The target is a phage tail assembly protein from an unclassified Calothrix.

Target sequence: MLTTEFEFTLPRGLMDEERVIHRHGVMRLATAKDEIIVQKDRRTQDSPAYGTLVMFSQVILKLGNLSQITPEQLENLFSFDLSYLREFYDRINQQGNAQIPVICPSCNHKFRQELMLSGEL

Starting minibinder sequence: GPSKEQIQQINAQAILFFILRQFLREKYGPDFDEDEPITLEELQQFYDYAKQNYPDIMEELENQ

A model of the two together, with the target as the first chain:
Amino acid sequence: MLTTEFEFTLPRGLMDEERVIHRHGVMRLATAKDEIIVQKDRRTQDSPAYGTLVMFSQVILKLGNLSQITPEQLENLFSFDLSYLREFYDRINQQGNAQIPVICPSCNHKFRQELMLSGEL
Amino acid sequence: GPSKEQIQQINAQAILFFILRQFLREKYGPDFDEDEPITLEELQQFYDYAKQNYPDIMEELENQ
């Protein structure tokens, strides 16, 4: 069973021109074609950050009730939501690391630990 | 099913990583080294920080 579309919820939400907040969306896996489209967009050369918005406009299939998802609309993302989308994108495309480096102060043992919702170990 | 649990984990981690970066930036400054290990005590401080500074987001995550 291969899942290629992933539901997400923006922590704050994207505000549209009518001041409506859109939080719930669907992102699909990226393809080589998506990467080519991003590289060909002239705005990517002047701003790598804009390339990220072009990529998201390609792979986000739904975001609230928006009729169309464009890089220009995504310019209005709050920085928290942009960071959230970067991590979400990396995780579903298996390009990110969900682990952080930790050190035990008593013995100086270093290990990696997955971030979990609960703080208890 | 299993994909719902994976999606929920991905969602939580995406949020937790952002908050962790904010915590480390406040503690060590904007040029902190993401590859530098943190202590178990600092990890606990991070979770306390998250609950204190992002209580609505953390509550929403716990209720999903």

All structures and outcomes here are computed predictions, with no experimental confirmation.

## Trial 1: D35H, L40F, Y54W

Together, D35H, L40F and Y54W are predicted to destabilize binding. In the binder's second helix, Phe40 keeps leucine's contact with target Val102 and also reaches Pro105 and Phe111. In the binder's loops, His35 still only grazes target Pro101, and Trp54 rests on target Phe80 as tyrosine does. These contacts do not explain the loss, but they show that touching more of the target need not help. The starting sequence remains the working design.

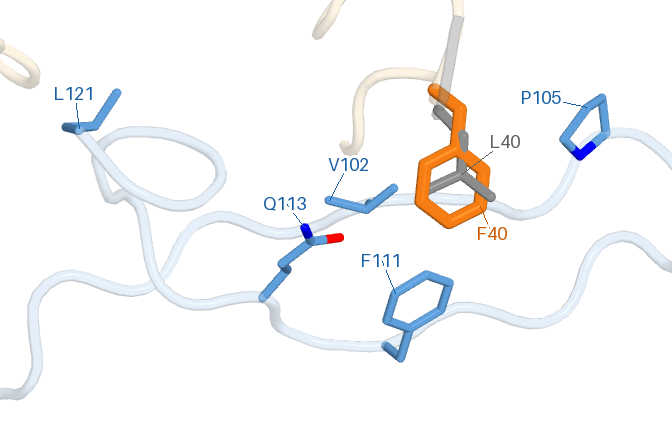
L40F near target Val102, Pro105 and Phe111, with the old side chain gray, the new one orange and target residues blue. These views use one predicted model apiece and draw its polar contacts as dashes; the text goes by what most predictions agree on, which may be fewer bonds.

## Trial 2: E34D, E60N, L61Q

Against the working design, E34D, E60N and L61Q give weaker predicted binding, with no reliable model of the complex. Beforehand, binder loop residue Glu34 merely brushes target Pro101, while in the third helix Glu60 forms a salt bridge with target Arg23 and Leu61 lies against target Leu117. Losing that charge or that nonpolar contact could be responsible. None of the replacements is kept.

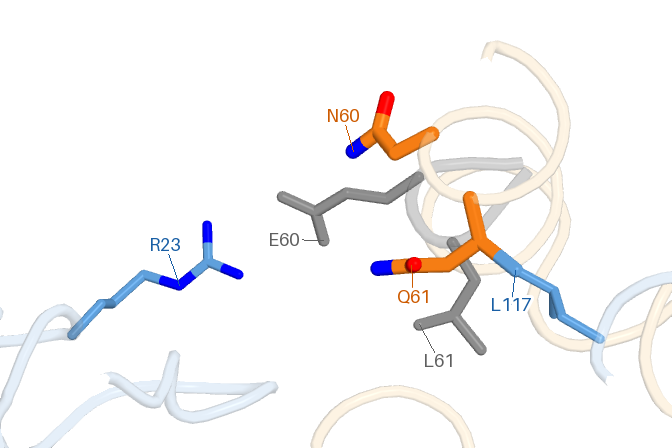
L61Q and E60N, with target Arg23 and Leu117.

## Trial 3: N11L

With N11L, predicted binding deteriorates sharply, and the replacement is dropped. Asn11, in the binder's first helix, hydrogen-bonds to target Tyr84 and sits against Phe88. The variant cannot be placed confidently on the target. Leucine is similar in size but has no polar group, which suggests that the hydrogen bond matters.

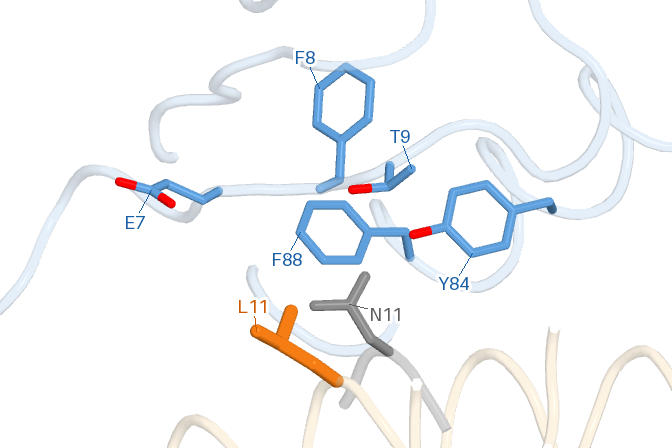
N11L, with target Thr9, Tyr84 and Phe88.

## Trial 4: D35E

The computed verdict on D35E is neutral for binding. The longer binder loop side chain skims target Arg112 as well as Pro101, and a backbone hydrogen bond appears elsewhere, between binder Gly1 and target Met1. These additions seem to count for little, and the working design keeps Asp35.

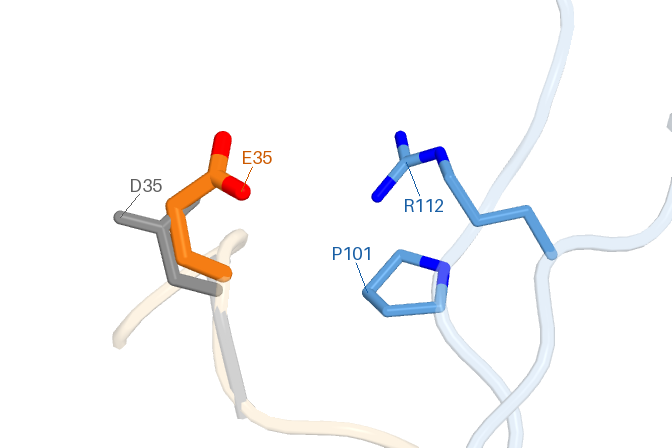
D35E beside target Pro101 and Arg112.

## Trial 5: L16I, I19A, L20M

L16I, I19A and L20M make predicted binding far weaker than the working design's, and are discarded. All lie in the binder's first helix, where Leu16 meets target Leu115, Met116 and Leu117, Ile19 meets target Phe80, and Leu20 meets target Ile100. No dependable bound structure emerges afterward. Since the new residues are also nonpolar, size and branching probably matter here, though no single replacement can be blamed.

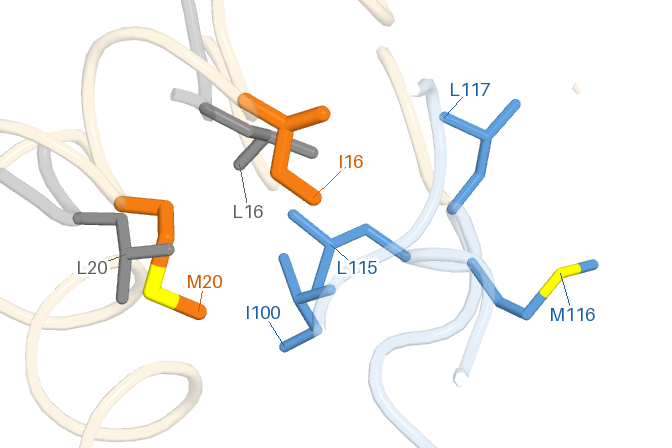
L16I and L20M, with target Ile100, Leu115, Met116 and Leu117.

## Trial 6: A14L

Modelled binding falls steeply with A14L. Ala14, in the binder's first helix, tucks its methyl group against target Tyr84 and Glu87. The variant yields no trustworthy complex to inspect, but leucine is plausibly too bulky for such a close approach between helices. Ala14 stays.

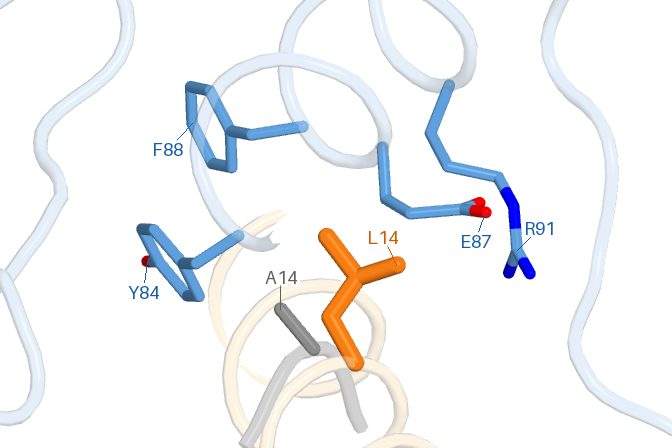
A14L among target Tyr84, Glu87, Phe88 and Arg91.

## Trial 7: F17M, D35E

The pair F17M and D35E is predicted to be neutral for binding. In the binder's first helix, Met17 covers the same target residues as phenylalanine: Glu87, Ala98, Ile100 and Leu115. Binder Glu35 trades a faint touch on target Pro101 for a salt bridge with Arg112. Methionine may be an adequate substitute here, or the bridge may offset a cost. Neither replacement is adopted.

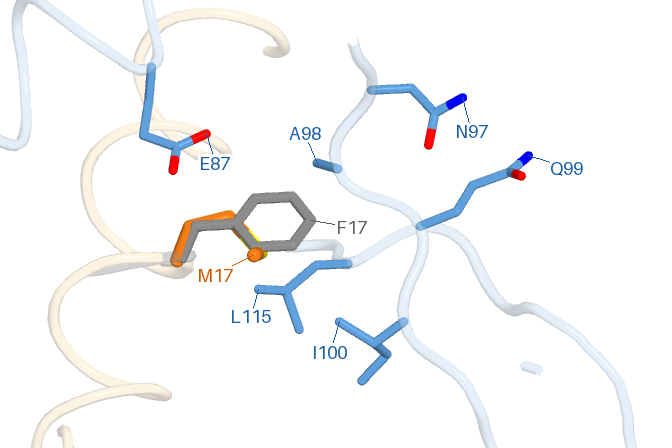
F17M, with target Glu87, Ala98, Ile100 and Leu115.

## Trial 8: Q9R, N11H

Compared with the working design, Q9R with N11H gives stronger predicted binding. In the binder's first helix, His11 preserves the hydrogen bond to target Tyr84 and packs against Thr9 and Tyr84 instead of Phe88. Binder Arg9 gives up glutamine's hydrogen bond to target Glu114 and only brushes Glu114 and Met116.

Histidine offers a flat packing surface along with the polar atoms that leucine lacks in trial 3. That is a plausible source of the gain, although neither replacement is tested alone. Both enter the working design.

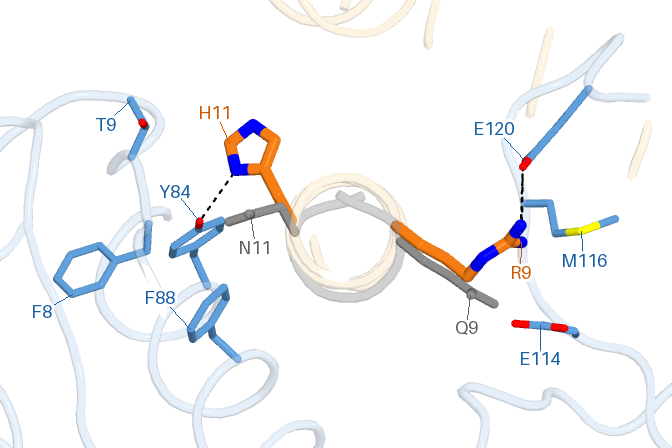
N11H and Q9R, with target Thr9, Tyr84, Phe88, Glu114 and Met116.

## Trial 9: A14P

With A14P, predicted binding deteriorates versus the new working design. Binder Pro14 retains alanine's contacts with target Tyr84 and Glu87 and adds Phe88. Elsewhere, binder Gln8 gains target Met116 and Leu117, and binder Arg9 settles against target Glu114. However, binder Pro2 leaves target Thr3 and Phe6, and binder Ile10 leaves target Arg91. Proline cannot donate a backbone hydrogen bond, so it may distort the first helix and shift its seating. Alanine is retained.

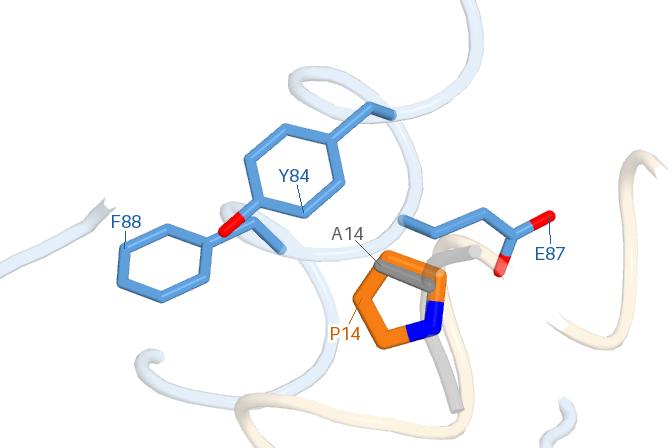
A14P against target Tyr84, Glu87 and Phe88.

## Trial 10: I7V, L16M, Y47M

I7V, L16M and Y47M come out neutral for modelled binding. In the binder's first helix, Val7 grazes target Phe6 and Glu7 as isoleucine does, while Met16 holds target Leu115 and Leu117 but loses Met116. In the second helix, Met47 only skims target Gly119, giving up tyrosine's hydrogen bond to the target Met116 backbone and its packing along Met116 to Ser118. Those contacts appear dispensable in this combination. The working design is unchanged.

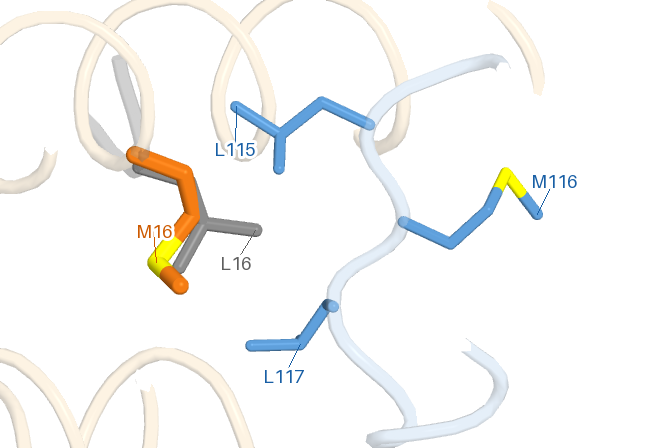
L16M beside target Leu115, Met116 and Leu117.

## Trial 11: H11F, Q13P, I38L

H11F, Q13P and I38L leave predicted binding far weaker, with no convincing bound arrangement. Binder Phe11 cannot make histidine's hydrogen bond to target Tyr84. Binder Pro13 removes a glutamine that touches target Ala98 and hydrogen-bonds to Glu114 and the Leu115 backbone, and it may also bend the first helix. Binder loop residue Ile38 holds target Pro101 and Ile103 through its backbone, making its replacement a less likely culprit. The set is dropped.

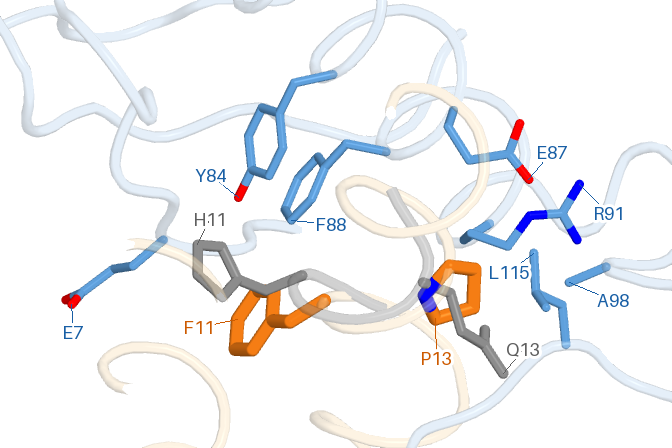
Q13P and H11F, with target Tyr84, Arg91, Ala98 and Leu115.

## Trial 12: K51L

Predicted binding holds steady with K51L. Lys51, in the binder's second helix, hardly reaches target Ser118, and leucine finds no lasting partner. Binder Tyr47 also loses its packing against target Met116 and Ser118, again suggesting that this patch contributes little. Lys51 stays.

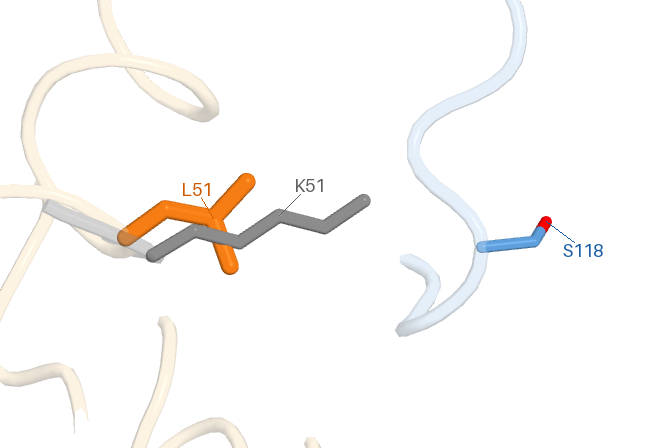
K51L near target Ser118.

## Trial 13: I38V

The predicted effect of I38V is neutral. Binder Val38 makes the same backbone hydrogen bonds to target Pro101 and Ile103, and binder Glu62 picks up a contact with target Leu117. A loop that grips through its main chain can apparently tolerate a shorter side chain. The replacement is not carried forward.

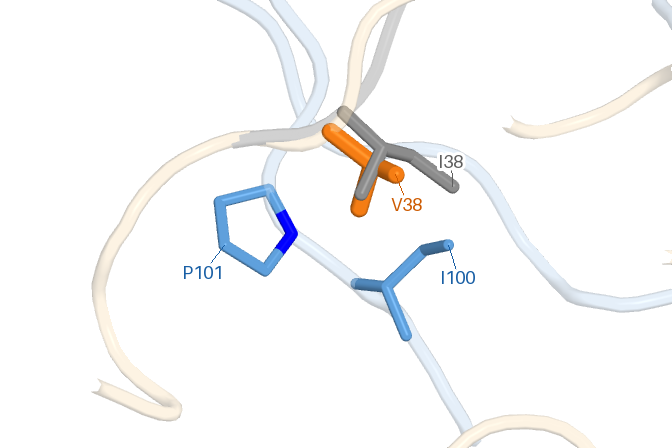
I38V, with target Ile100 and Pro101.

## Trial 14: L40P

L40P is predicted to bind more strongly than the working design. The contact at binder position 40 moves from target Val102 to Pro105, while binder Leu16 loses target Leu117 and binder Tyr47 loses its packing against target Met116. Position 40 lies near the start of the second helix, where proline is usually well tolerated, unlike the mid-helix site in trial 9. Its rigidity may steady the neighboring loop, though the contacts alone do not explain the gain. Pro40 joins the working design.

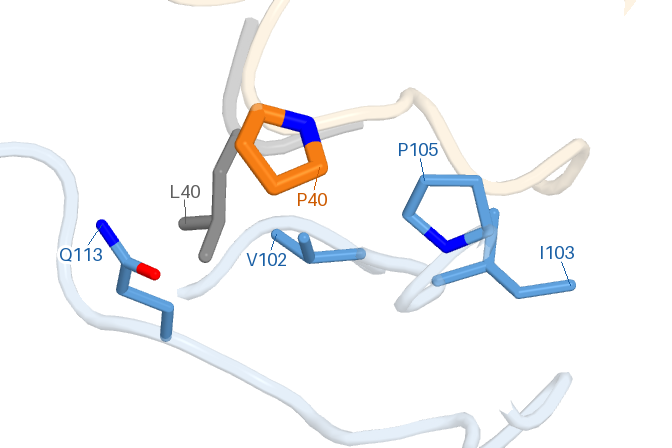
L40P, with target Val102, Ile103 and Pro105.

## Trial 15: F17M

With F17M alone, predicted binding deteriorates. Binder Met17 keeps target Ala98, Ile100 and Leu115 and adds Glu87. Binder Leu16 and Leu20 gain target Leu117 and Ile100, respectively, but binder Arg21 loses a hydrogen bond to target Ser83. The rigid ring may seat this helix better. The neutral result in trial 7 involves D35E and an earlier working design, so the cost seems to depend on context. Phe17 remains.

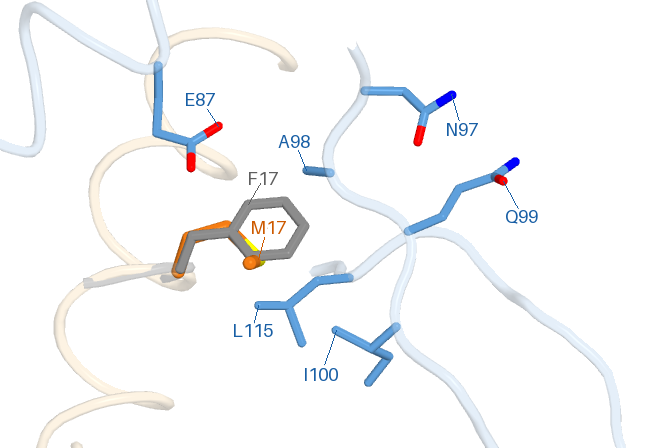
F17M among target Glu87, Ala98, Ile100 and Leu115.

## Trial 16: A12S, F18V, I38L

Together, A12S, F18V and I38L are predicted to stabilize binding. In the binder's first helix, Ser12, like alanine, has no persistent target contact, and Val18 meets target Phe80 and Ser83 as phenylalanine does. Binder Leu38 preserves the backbone pairing with target Pro101 and Ile103.

The contacts change elsewhere. Binder Ile7 gains target Glu7, and binder Ile10 gains target Phe6 and Ile92. Hydrogen bonds from binder Gln13 to the target Leu115 backbone and from binder Arg21 to target Ser83 disappear, as does the contact of binder Ile15 with target Phe80. The smaller Val18 may let the helix resettle, but the credit belongs to the set, and all three are kept.

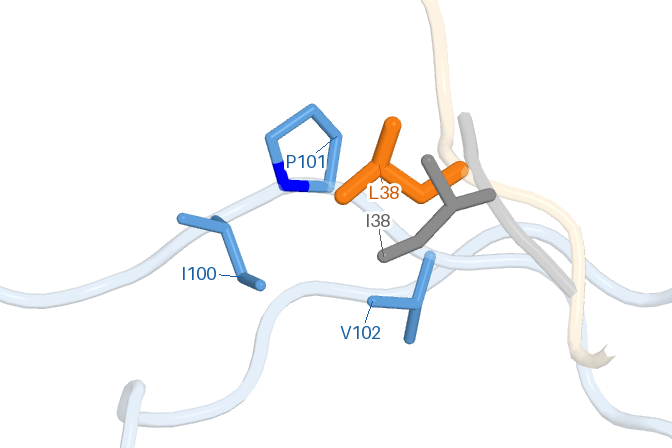
I38L, with target Ile100, Pro101 and Val102.

## What this target wants

The best design carries Q9R, N11H, A12S, F18V, I38L and L40P. It is predicted to bind far better than the starting design, with a confidently modelled interface.

Final sequence: GPSKEQIQRIHSQAILFVILRQFLREKYGPDFDEDEPLTPEELQQFYDYAKQNYPDIMEELENQ

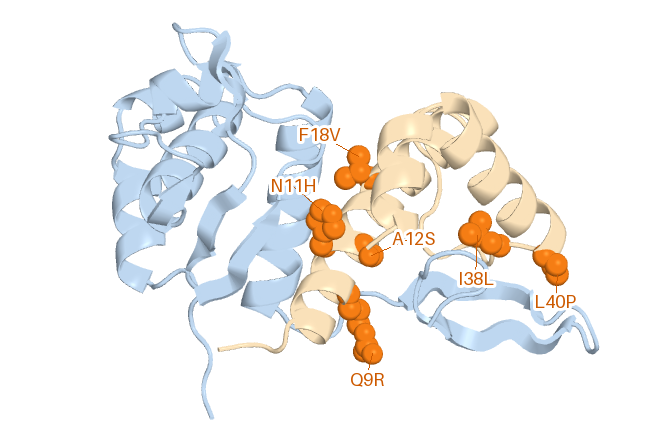
The whole final complex, with the target pale blue, the binder pale orange and side chains that differ from the start as orange spheres.

The predictions favor an interface built around the binder's first helix. Its nonpolar Ile10, Ile15, Val18 and Ile19 cover the target's aromatic Phe80, Tyr84 and Phe88, while binder Leu16, Phe17 and Leu20 gather around target Leu115. Position 11 does best with a side chain that can hydrogen-bond to target Tyr84, position 14 with a small alanine, and position 17 with phenylalanine, at least in the later design. Binder Gln13 hydrogen-bonds to target Arg91 and Glu114, and binder Arg9, Arg21, Asp56 and Glu60 form salt bridges with target Glu114, Glu87, Arg12 and Arg23, respectively.

The modelled binder also pairs its loop backbone with target Pro101 and Ile103. Binder position 38 accepts isoleucine, valine or leucine, and proline is favored at 40, whereas positions 35, 47 and 51 seem less demanding. The predictions argue against proline inside the first helix, bulk at 14 and a purely nonpolar residue at 11. They also disfavor the joint reshaping tried at 16, 19 and 20 and, on similarly combined evidence, giving up the charge at 60 along with the leucine at 61.